Side-chain substitutions in a minibinder against bacterial TsaE

The site on the bacterial tRNA threonylcarbamoyladenosine biosynthesis protein TsaE mixes nonpolar and aromatic side chains with carboxylates and amides. A binder must cover the nonpolar surface while leaving the neighbouring polar groups with either water or a suitable partner. The starting design is a 92-residue minibinder that meets the site with two helices. All structures and binding effects described here are computed, and none has been measured.

Target sequence: MTIETNNPEETIELGKRLGLGLTKGTIIGFFGDLGSGKTTMIKGIAQGLGVKDLVKSPSFVVVTEYQGKFPVYHIDLYRINKPDELLEIGFFDYLYGDGVSLVEWAERAGNLLPDNAVKIKIEIINHNQRRITITNLSQPL

Starting binder sequence: PNYARMSRRELREELEDLIERALGEAGGYPILFSFASRTKKKIREARGEAMRGYRAELEAALRRTERTMRHFKARRRELREMIREVRRRLRQ

Predicted structure:
């Protein structure tokens, strides 16, 4: 499905709607350029999952865990260059674990991203507008 | 997905998607296998008391990787079954 948003607040609200419906074991991969709104949407998703902690872009930390109605694993692959690095940090223990995995820069996982992961592509239309494409979502919004 | 309710066009689109997914899984498994093989070699080479902690980390990484390989193998089998089902419906 494809949805357009006109400001960051609409992107957060879309994320919140998505987060309210997520179930244990969901894997979401985020695709989009720097500044596209991946972390903004993740903030919304975390709110929908009941996370009360401050959600930030994890500059140097690959994995940040938050507690919502179940664990939320915020995984930022920006600094990952080789598949070995994913395997060394136990990437799949998060993905196949007891919570929801939110993977920024998911293209860095390549063929190691499970085929049934939900994929969210965020395209910049202009300064305020985003085109958000969601695939593999088991339940419509 | 409920393939019985799909049109022939939808079934063809589904088939294309499933084949692409299966190729992705096929590309992932050799990466996992290569890492597991290299890790086994490192474990054999990490001898002695001074290497005990490092060896334990490698063994943990190997167990995680082998668990992941089982998931990929199971998923590949499931995708093949889904592809066979879609193809069967397109022949009707």
């Amino acid at each position: 499905m494809t949805i357009e948003t006109n400001n960051p607040e609409e992107t957060i609200e879309l994320g919140k709607r998505l987060g309210l419906g997520l179930t244990k074991g969901t894997i979401i991969g985020f695709f989009g350029d720097l500044g596209s709104g991946k972390t903004t949407m993740i903030k919304g998703i975390a709110q929908g999952l009941g996370v009360k902690d401050l959600v930030k872009s994890p500059s140097f930390v690959v994995v940040t865990e938050y507690q919502g109605k179940f664990p939320v694993y915020h995984i930022d692959l920006y600094r990952i260059n080789k598949p070995d690095e994913l395997l060394e940090i136990g990437f799949f223990d998060y993905l196949y674990g007891d919570g929801v995995s939110l993977v920024e820069w998911a293209e860095r996982a390549g063929n190691l991203l499970p085929d049934n992961a939900v994929k969210i592509k965020i395209e910049i239309i202009n300064h305020n507008q985003r085109r958000i494409t969601i695939t593999n979502l088991s339940q419509p919004l | 997905p409920n393939y019985a309710r799909m049109s022939r066009r939808e079934l063809r689109e589904e088939l294309e998607d499933l084949i692409e997914r299966a190729l992705g899984e096929a590309g992932g498994y050799p990466i996992l296998f290569s890492f597991a093989s290299r890790t086994k070699k490192k474990i054999r080479e990490a001898r002695g008391e001074a290497m005990r902690g490092y060896r334990a980390e490698l063994e943990a990484a190997l167990r995680r990787t082998e668990r992941t390989m089982r998931h990929f193998k199971a998923r590949r089998r499931e995708l093949r079954e889904m592809i066979r089902e879609v193809r069967r419906r397109l022949r009707q």

Each design is made from, and compared with, the best design so far, called the parent. Substitutions are always in the binder.

Design 1 makes H71->R in helix 2, where the histidine rests against target Y96. Under this variant, interaction with the target is predicted to be strongly disfavoured. No reliable binding mode emerges, so the contacts offer no explanation, although the long, flexible arginine may replace the ring poorly in this background. The starting design remains the parent.

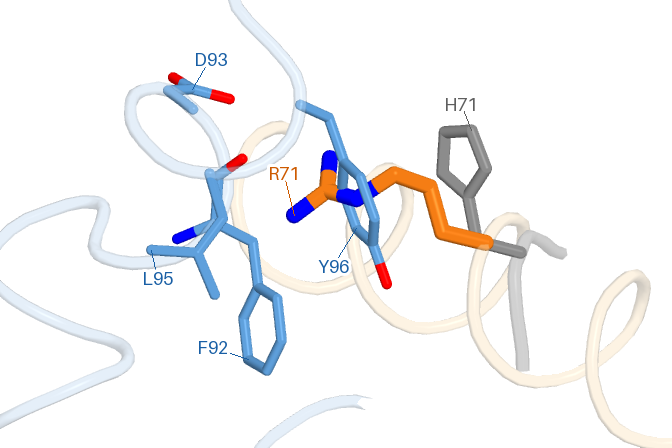
H71->R overlaid on the parent's pose, with the old side chain gray, the new one orange, and target F92, D93, L95 and Y96 blue. These views use one predicted model apiece and draw its polar contacts as dashes; only those that persist from model to model count as bonds in the text.

Design 2 makes R21->K in helix 1, where the arginine lies against target D115 and hydrogen-bonds to target N136. The substitution is likely neutral for predicted binding and is not kept. Lysine preserves these contacts, suggesting that another long cation can serve here. Elsewhere, binder R64 loses its hydrogen bond to the backbone of target E88.

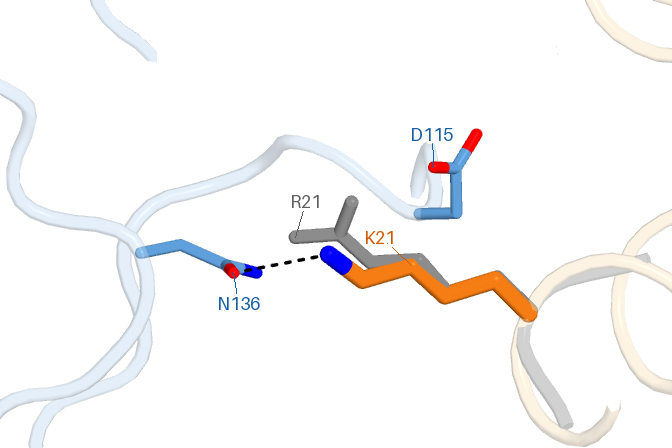
R21->K with target D115 and N136.

Design 3 combines R21->K and H71->R with G27->E, at a helix 1 glycine that only grazes target N111. With these changes, predicted affinity falls sharply. The binder cannot be placed with confidence. H71->R could account for this, given design 1, but the effect of the glutamate is not separable.

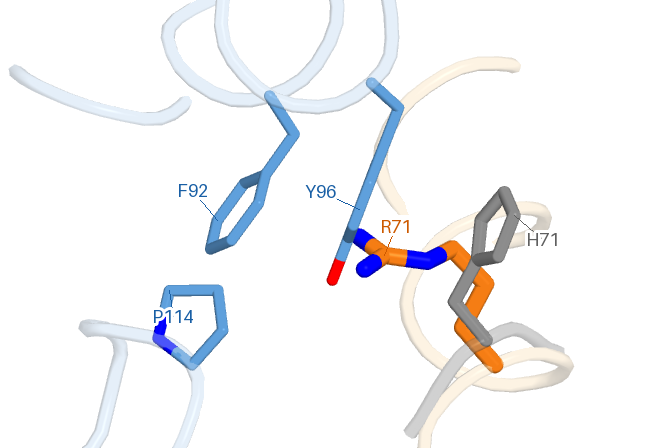
H71->R overlaid on the parent's pose, with target F92, Y96 and P114.

Design 4 pairs F35->M with R75->E. In helix 1, F35 contacts target D84, L87 and E88, while in helix 2, R75 forms a salt bridge with target D115. Relative to the parent, the pair makes the modelled interaction much weaker. No dependable complex results. The charge reversal probably introduces repulsion from D115, and methionine lacks the broad face of the ring, but neither change is tested alone.

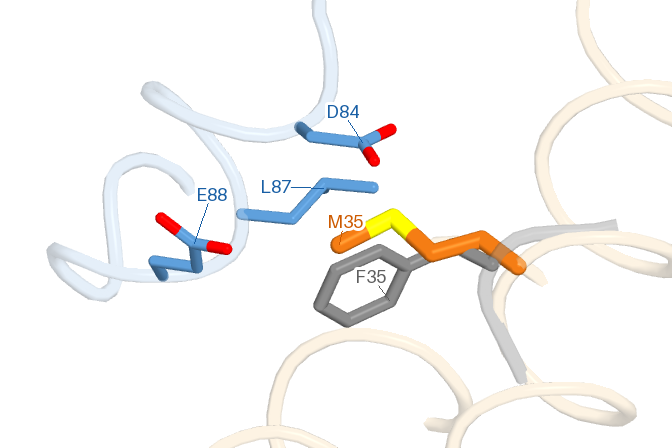
F35->M overlaid on the parent's pose, with target D84, L87 and E88.

Design 5 makes H71->I, again replacing the ring beside target Y96. Interaction with the target is predicted to be essentially unaffected, and the parent stays. Isoleucine maintains the contact with Y96, while the hydrogen bond from binder R64 to the target E88 backbone disappears. An aliphatic side chain thus appears sufficient against this tyrosine.

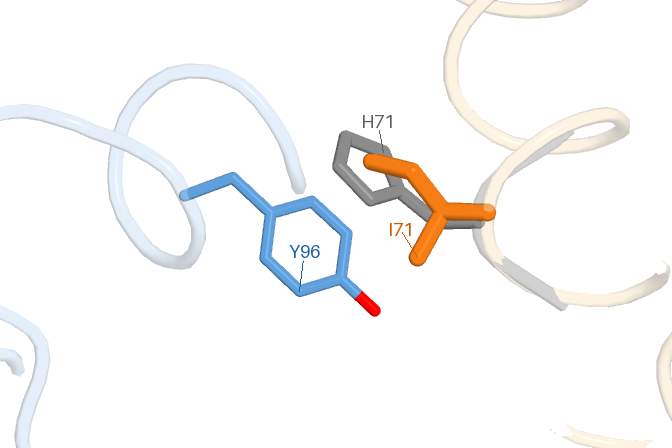
H71->I with target Y96.

Design 6 combines R21->Q, G27->K and L79->M. R21 engages target D115 and N136, whereas G27 and the helix 2 residue L79 only brush target N111 and D115, respectively. The set is expected to be highly detrimental to binding. It yields no trustworthy placement. Removing the positive charge beside D115 is one plausible cause, though the other changes may contribute.

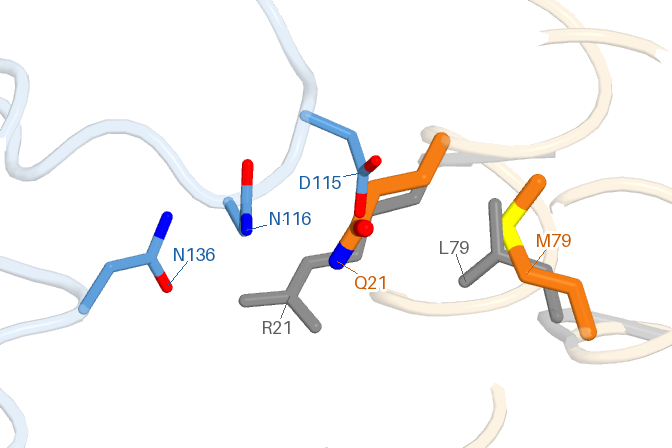
R21->Q and L79->M overlaid on the parent's pose, with target D115, N116 and N136.

Design 7 makes R21->Y alone, at the same contact with target D115 and N136. Through this change, computed affinity drops steeply. The tyrosine's contacts cannot be assigned reliably. A bulky, uncharged ring presumably cannot reproduce the flexible reach and charge that arginine and lysine share.

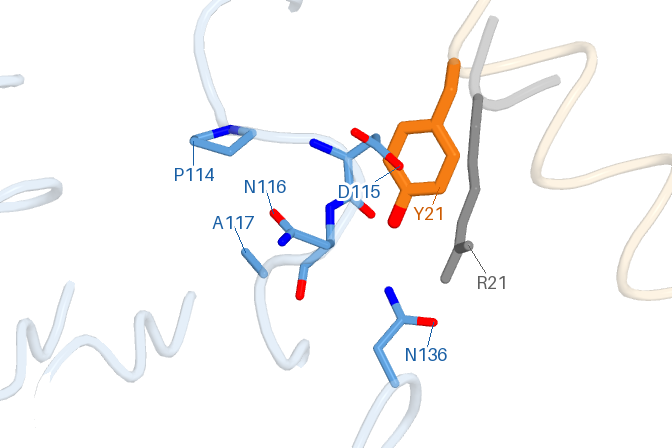
R21->Y overlaid on the parent's pose, with target P114, D115, N116, A117 and N136.

Design 8 joins S34->D, at a helix 1 serine with no persistent target contact, to H71->R beside target Y96. Together they make the predicted interaction far weaker than the parent's. The binding mode is again uncertain. The aspartate evidently fails to compensate for R71, and its own effect is unknown.

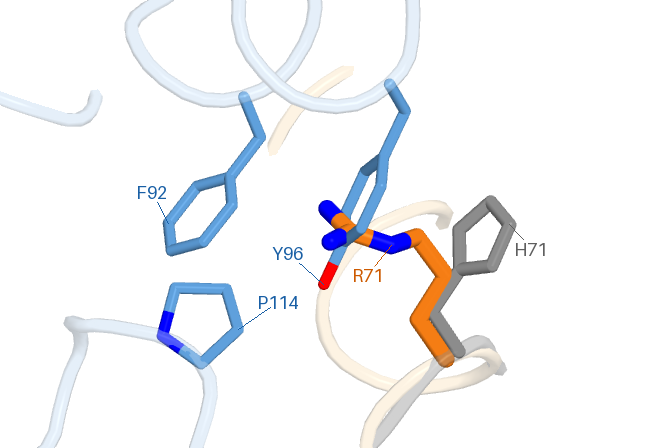
H71->R overlaid on the parent's pose, with target F92, Y96 and P114.

Design 9 makes R64->K in helix 2. This arginine hydrogen-bonds to the target E88 backbone, lies against target G90 and D93, and forms a salt bridge with D93. Under the lysine variant, modelled binding is heavily disfavoured. No convincing complex is obtained. Because the charge is conserved, the loss suggests that arginine's greater reach or its flat guanidinium group, which can donate hydrogen bonds in several directions, matters here.

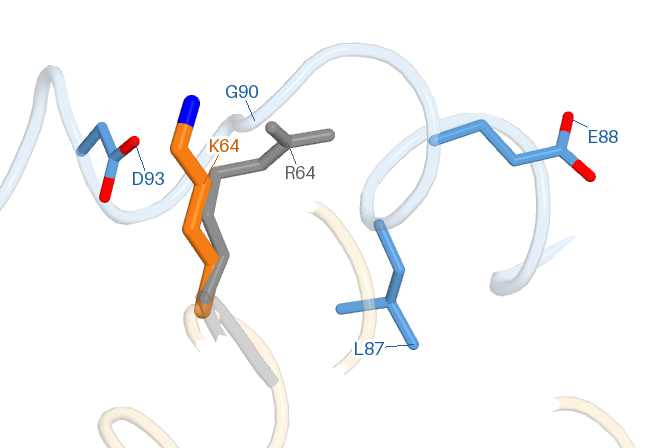
R64->K overlaid on the parent's pose, with target L87, E88, G90 and D93.

Design 10 makes H71->D at the contact with target Y96. The substitution is predicted to be very detrimental, leaving the starting design as the parent. Its geometry is unresolved, but a short carboxylate would probably cover the tyrosine poorly and bring negative charge to an already acidic surface.

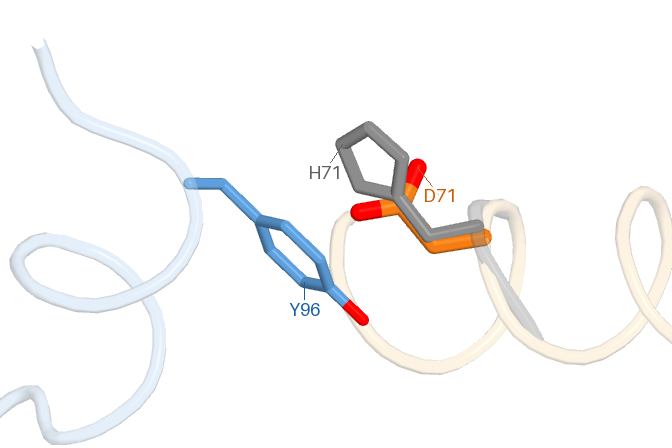
H71->D overlaid on the parent's pose, with target Y96.

Design 11 combines R12->E, E25->I and G27->E, all in helix 1. Neither R12 nor E25 consistently touches the target, and G27 only grazes target N111. With these substitutions, predicted affinity rises, and the design becomes the parent. E27 now lies against N111 and hydrogen-bonds to it, I25 lightly touches target D115, and E12 makes no lasting contact. Binder R21 also gains a hydrogen bond to the D115 backbone. The new hydrogen bonds and the removal of an acid near D115 may each help, but no single substitution can be credited.

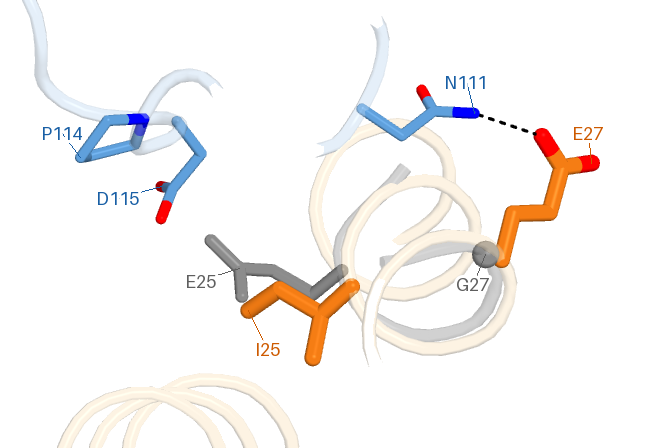
G27->E and E25->I with target N111, P114 and D115.

Design 12 applies R21->K and H71->R to this parent. R21 now engages target D115 through both a backbone hydrogen bond and a salt bridge and still bonds to target N136, while H71 rests on target Y96. The pair makes the computed interaction much weaker and is discarded. The binder shifts, so that K21 only skims target K24 and R71 forms a salt bridge with target D93. Binder G24 gains a backbone hydrogen bond to Y96, and binder L32 meets target F92. However, binder I31 leaves target P83, and binder E27 leaves target N111 to sit near the like charge of D115. The new contacts apparently do not repay these costs.

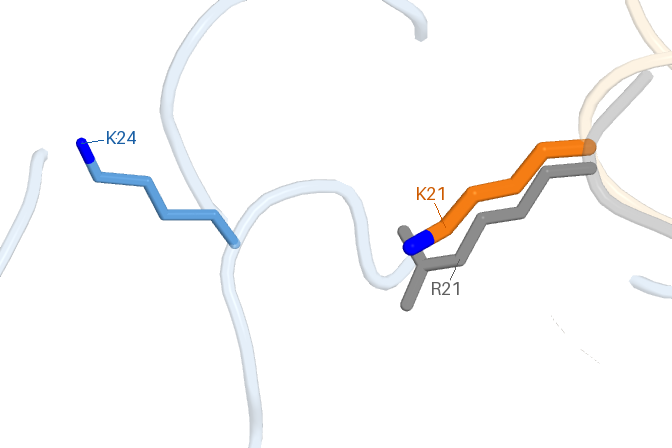
R21->K with target K24, the parent being overlaid on the variant's pose.

Design 13 pairs P30->A, at a helix 1 proline without a stable target contact, with H71->R beside target Y96. Under this variant, interaction is predicted to be favoured, and both substitutions are carried forward. A30 has no stable contact either, and R71 lies against Y96. Binder I25 settles against target D115, binder R75 reaches target N116, and binder R64 regains its salt bridge with target D93. R64 gives up target G90 and the E88 backbone, and binder F35 loses contact with E88. Alanine restores a backbone NH and may regularize helix 1, perhaps allowing a fit that accommodates R71. Since P30->A is not tested alone, the arginine could be either helpful or merely tolerated.

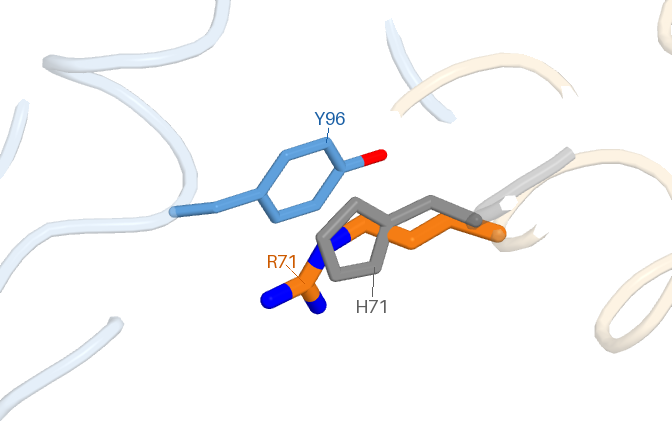
H71->R with target Y96.

Design 14 makes I25->N, replacing the isoleucine that lies against target D115. The substitution is likely beneficial for modelled binding, and this design becomes the parent. N25 has no persistent target contact, so no new interaction explains the gain. A polar side chain may be better solvated here, or may spare the carboxylate a nonpolar neighbour.

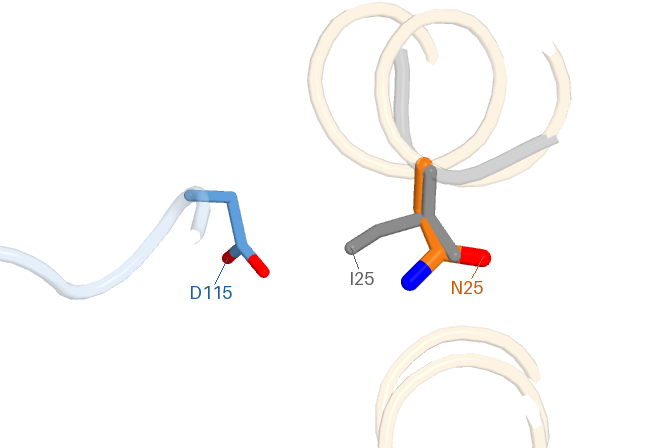
I25->N with target D115.

Design 15 combines R21->F, E27->L and F35->Y. In the parent, R21 bonds to target D115 and N136, E27 bonds to target N111, and F35 touches target D84, L87 and, once more, E88. Through these changes, predicted affinity falls, and the parent is retained. The binder adopts a different orientation, in which F21 and Y35 lack steady contacts and L27 touches N111 without a hydrogen bond. Loss of polar anchoring on helix 1 is a reasonable explanation, although the added hydroxyl at position 35 may also matter.

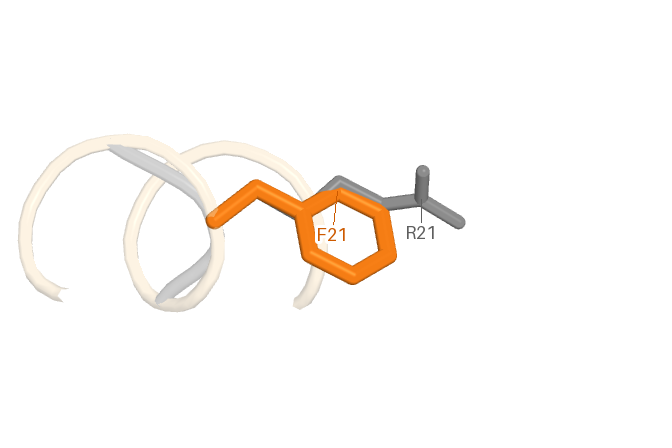
R21->F, with the parent overlaid on the variant's pose and no target residue near enough to draw.

Design 16 pairs R21->K, at the contact with target D115 and N136, with A61->L, at a helix 2 alanine that has no regular target partner. The pair leaves the modelled interaction about as strong as the parent's and is not adopted. K21 still touches D115 and bonds to N136, though without arginine's salt bridge or backbone hydrogen bond, and L61 only brushes target L87 and E88. Lysine again seems an adequate substitute, unless the two changes offset each other.

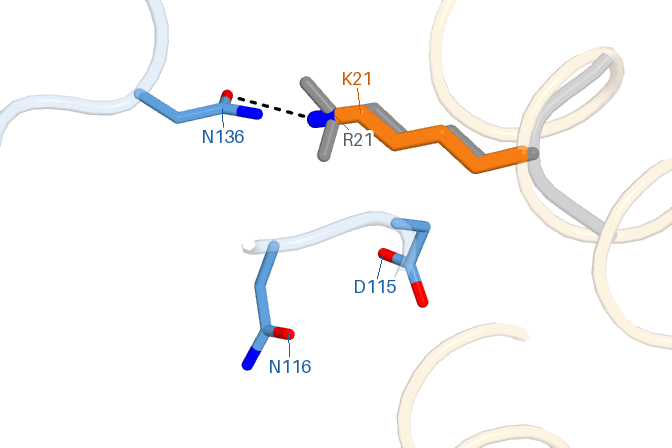
R21->K with target D115, N116 and N136.

Design 17 makes R21->Q alone, replacing the arginine bonded to target D115 and N136. Under this variant, predicted binding is disfavoured. The binder sits differently, and Q21 finds no consistent partner. Taken with the lysine, tyrosine and phenylalanine variants, this suggests that position 21 needs a long cation and that hydrogen-bonding capacity alone is insufficient.

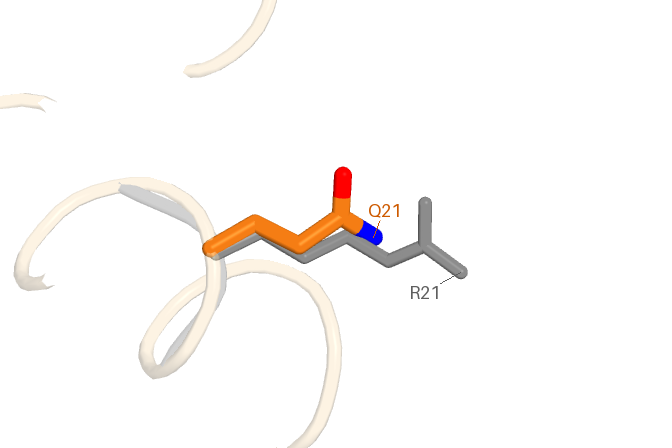
R21->Q, with the parent overlaid on the variant's pose and no target residue near enough to draw.

The best design overall is design 14, which carries R12->E, E25->N, G27->E, P30->A and H71->R. It is predicted to bind far better than the starting design, and its interface is modelled with confidence.

Final binder sequence: PNYARMSRRELEEELEDLIERALGNAEGYAILFSFASRTKKKIREARGEAMRGYRAELEAALRRTERTMRRFKARRRELREMIREVRRRLRQ

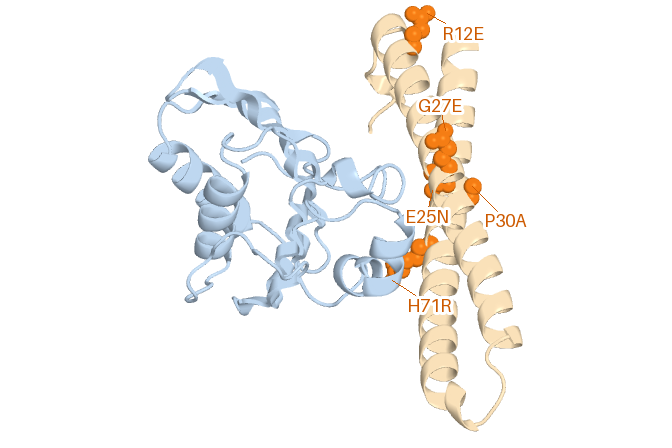
The final complex, with the target pale blue, the binder pale orange, and side chains that differ from the start as orange spheres.

The predictions favour a binder with a nonpolar centre bordered by long cations. Binder I31, L32, F35, T68 and F72 together cover target P83, L87, F92 and L112, although only F35 is varied, and never alone. Around them, binder R38 pairs with target D84, binder R64 and R67 with target D93, and binder R21 and R75 with target D115. The clearest preferences are for arginine over lysine at position 64, and for arginine or, in some backgrounds, lysine at position 21. Against target Y96, position 71 accepts histidine or isoleucine, whereas arginine fares well only in designs that also carry A30. A polar asparagine is preferred to isoleucine at position 25. Glutamate at 27, hydrogen-bonded to target N111, and alanine at 30 are both favoured as parts of combined changes. The predictions argue against uncharged residues at 21, aspartate at 71 and, less directly, glutamate at 75.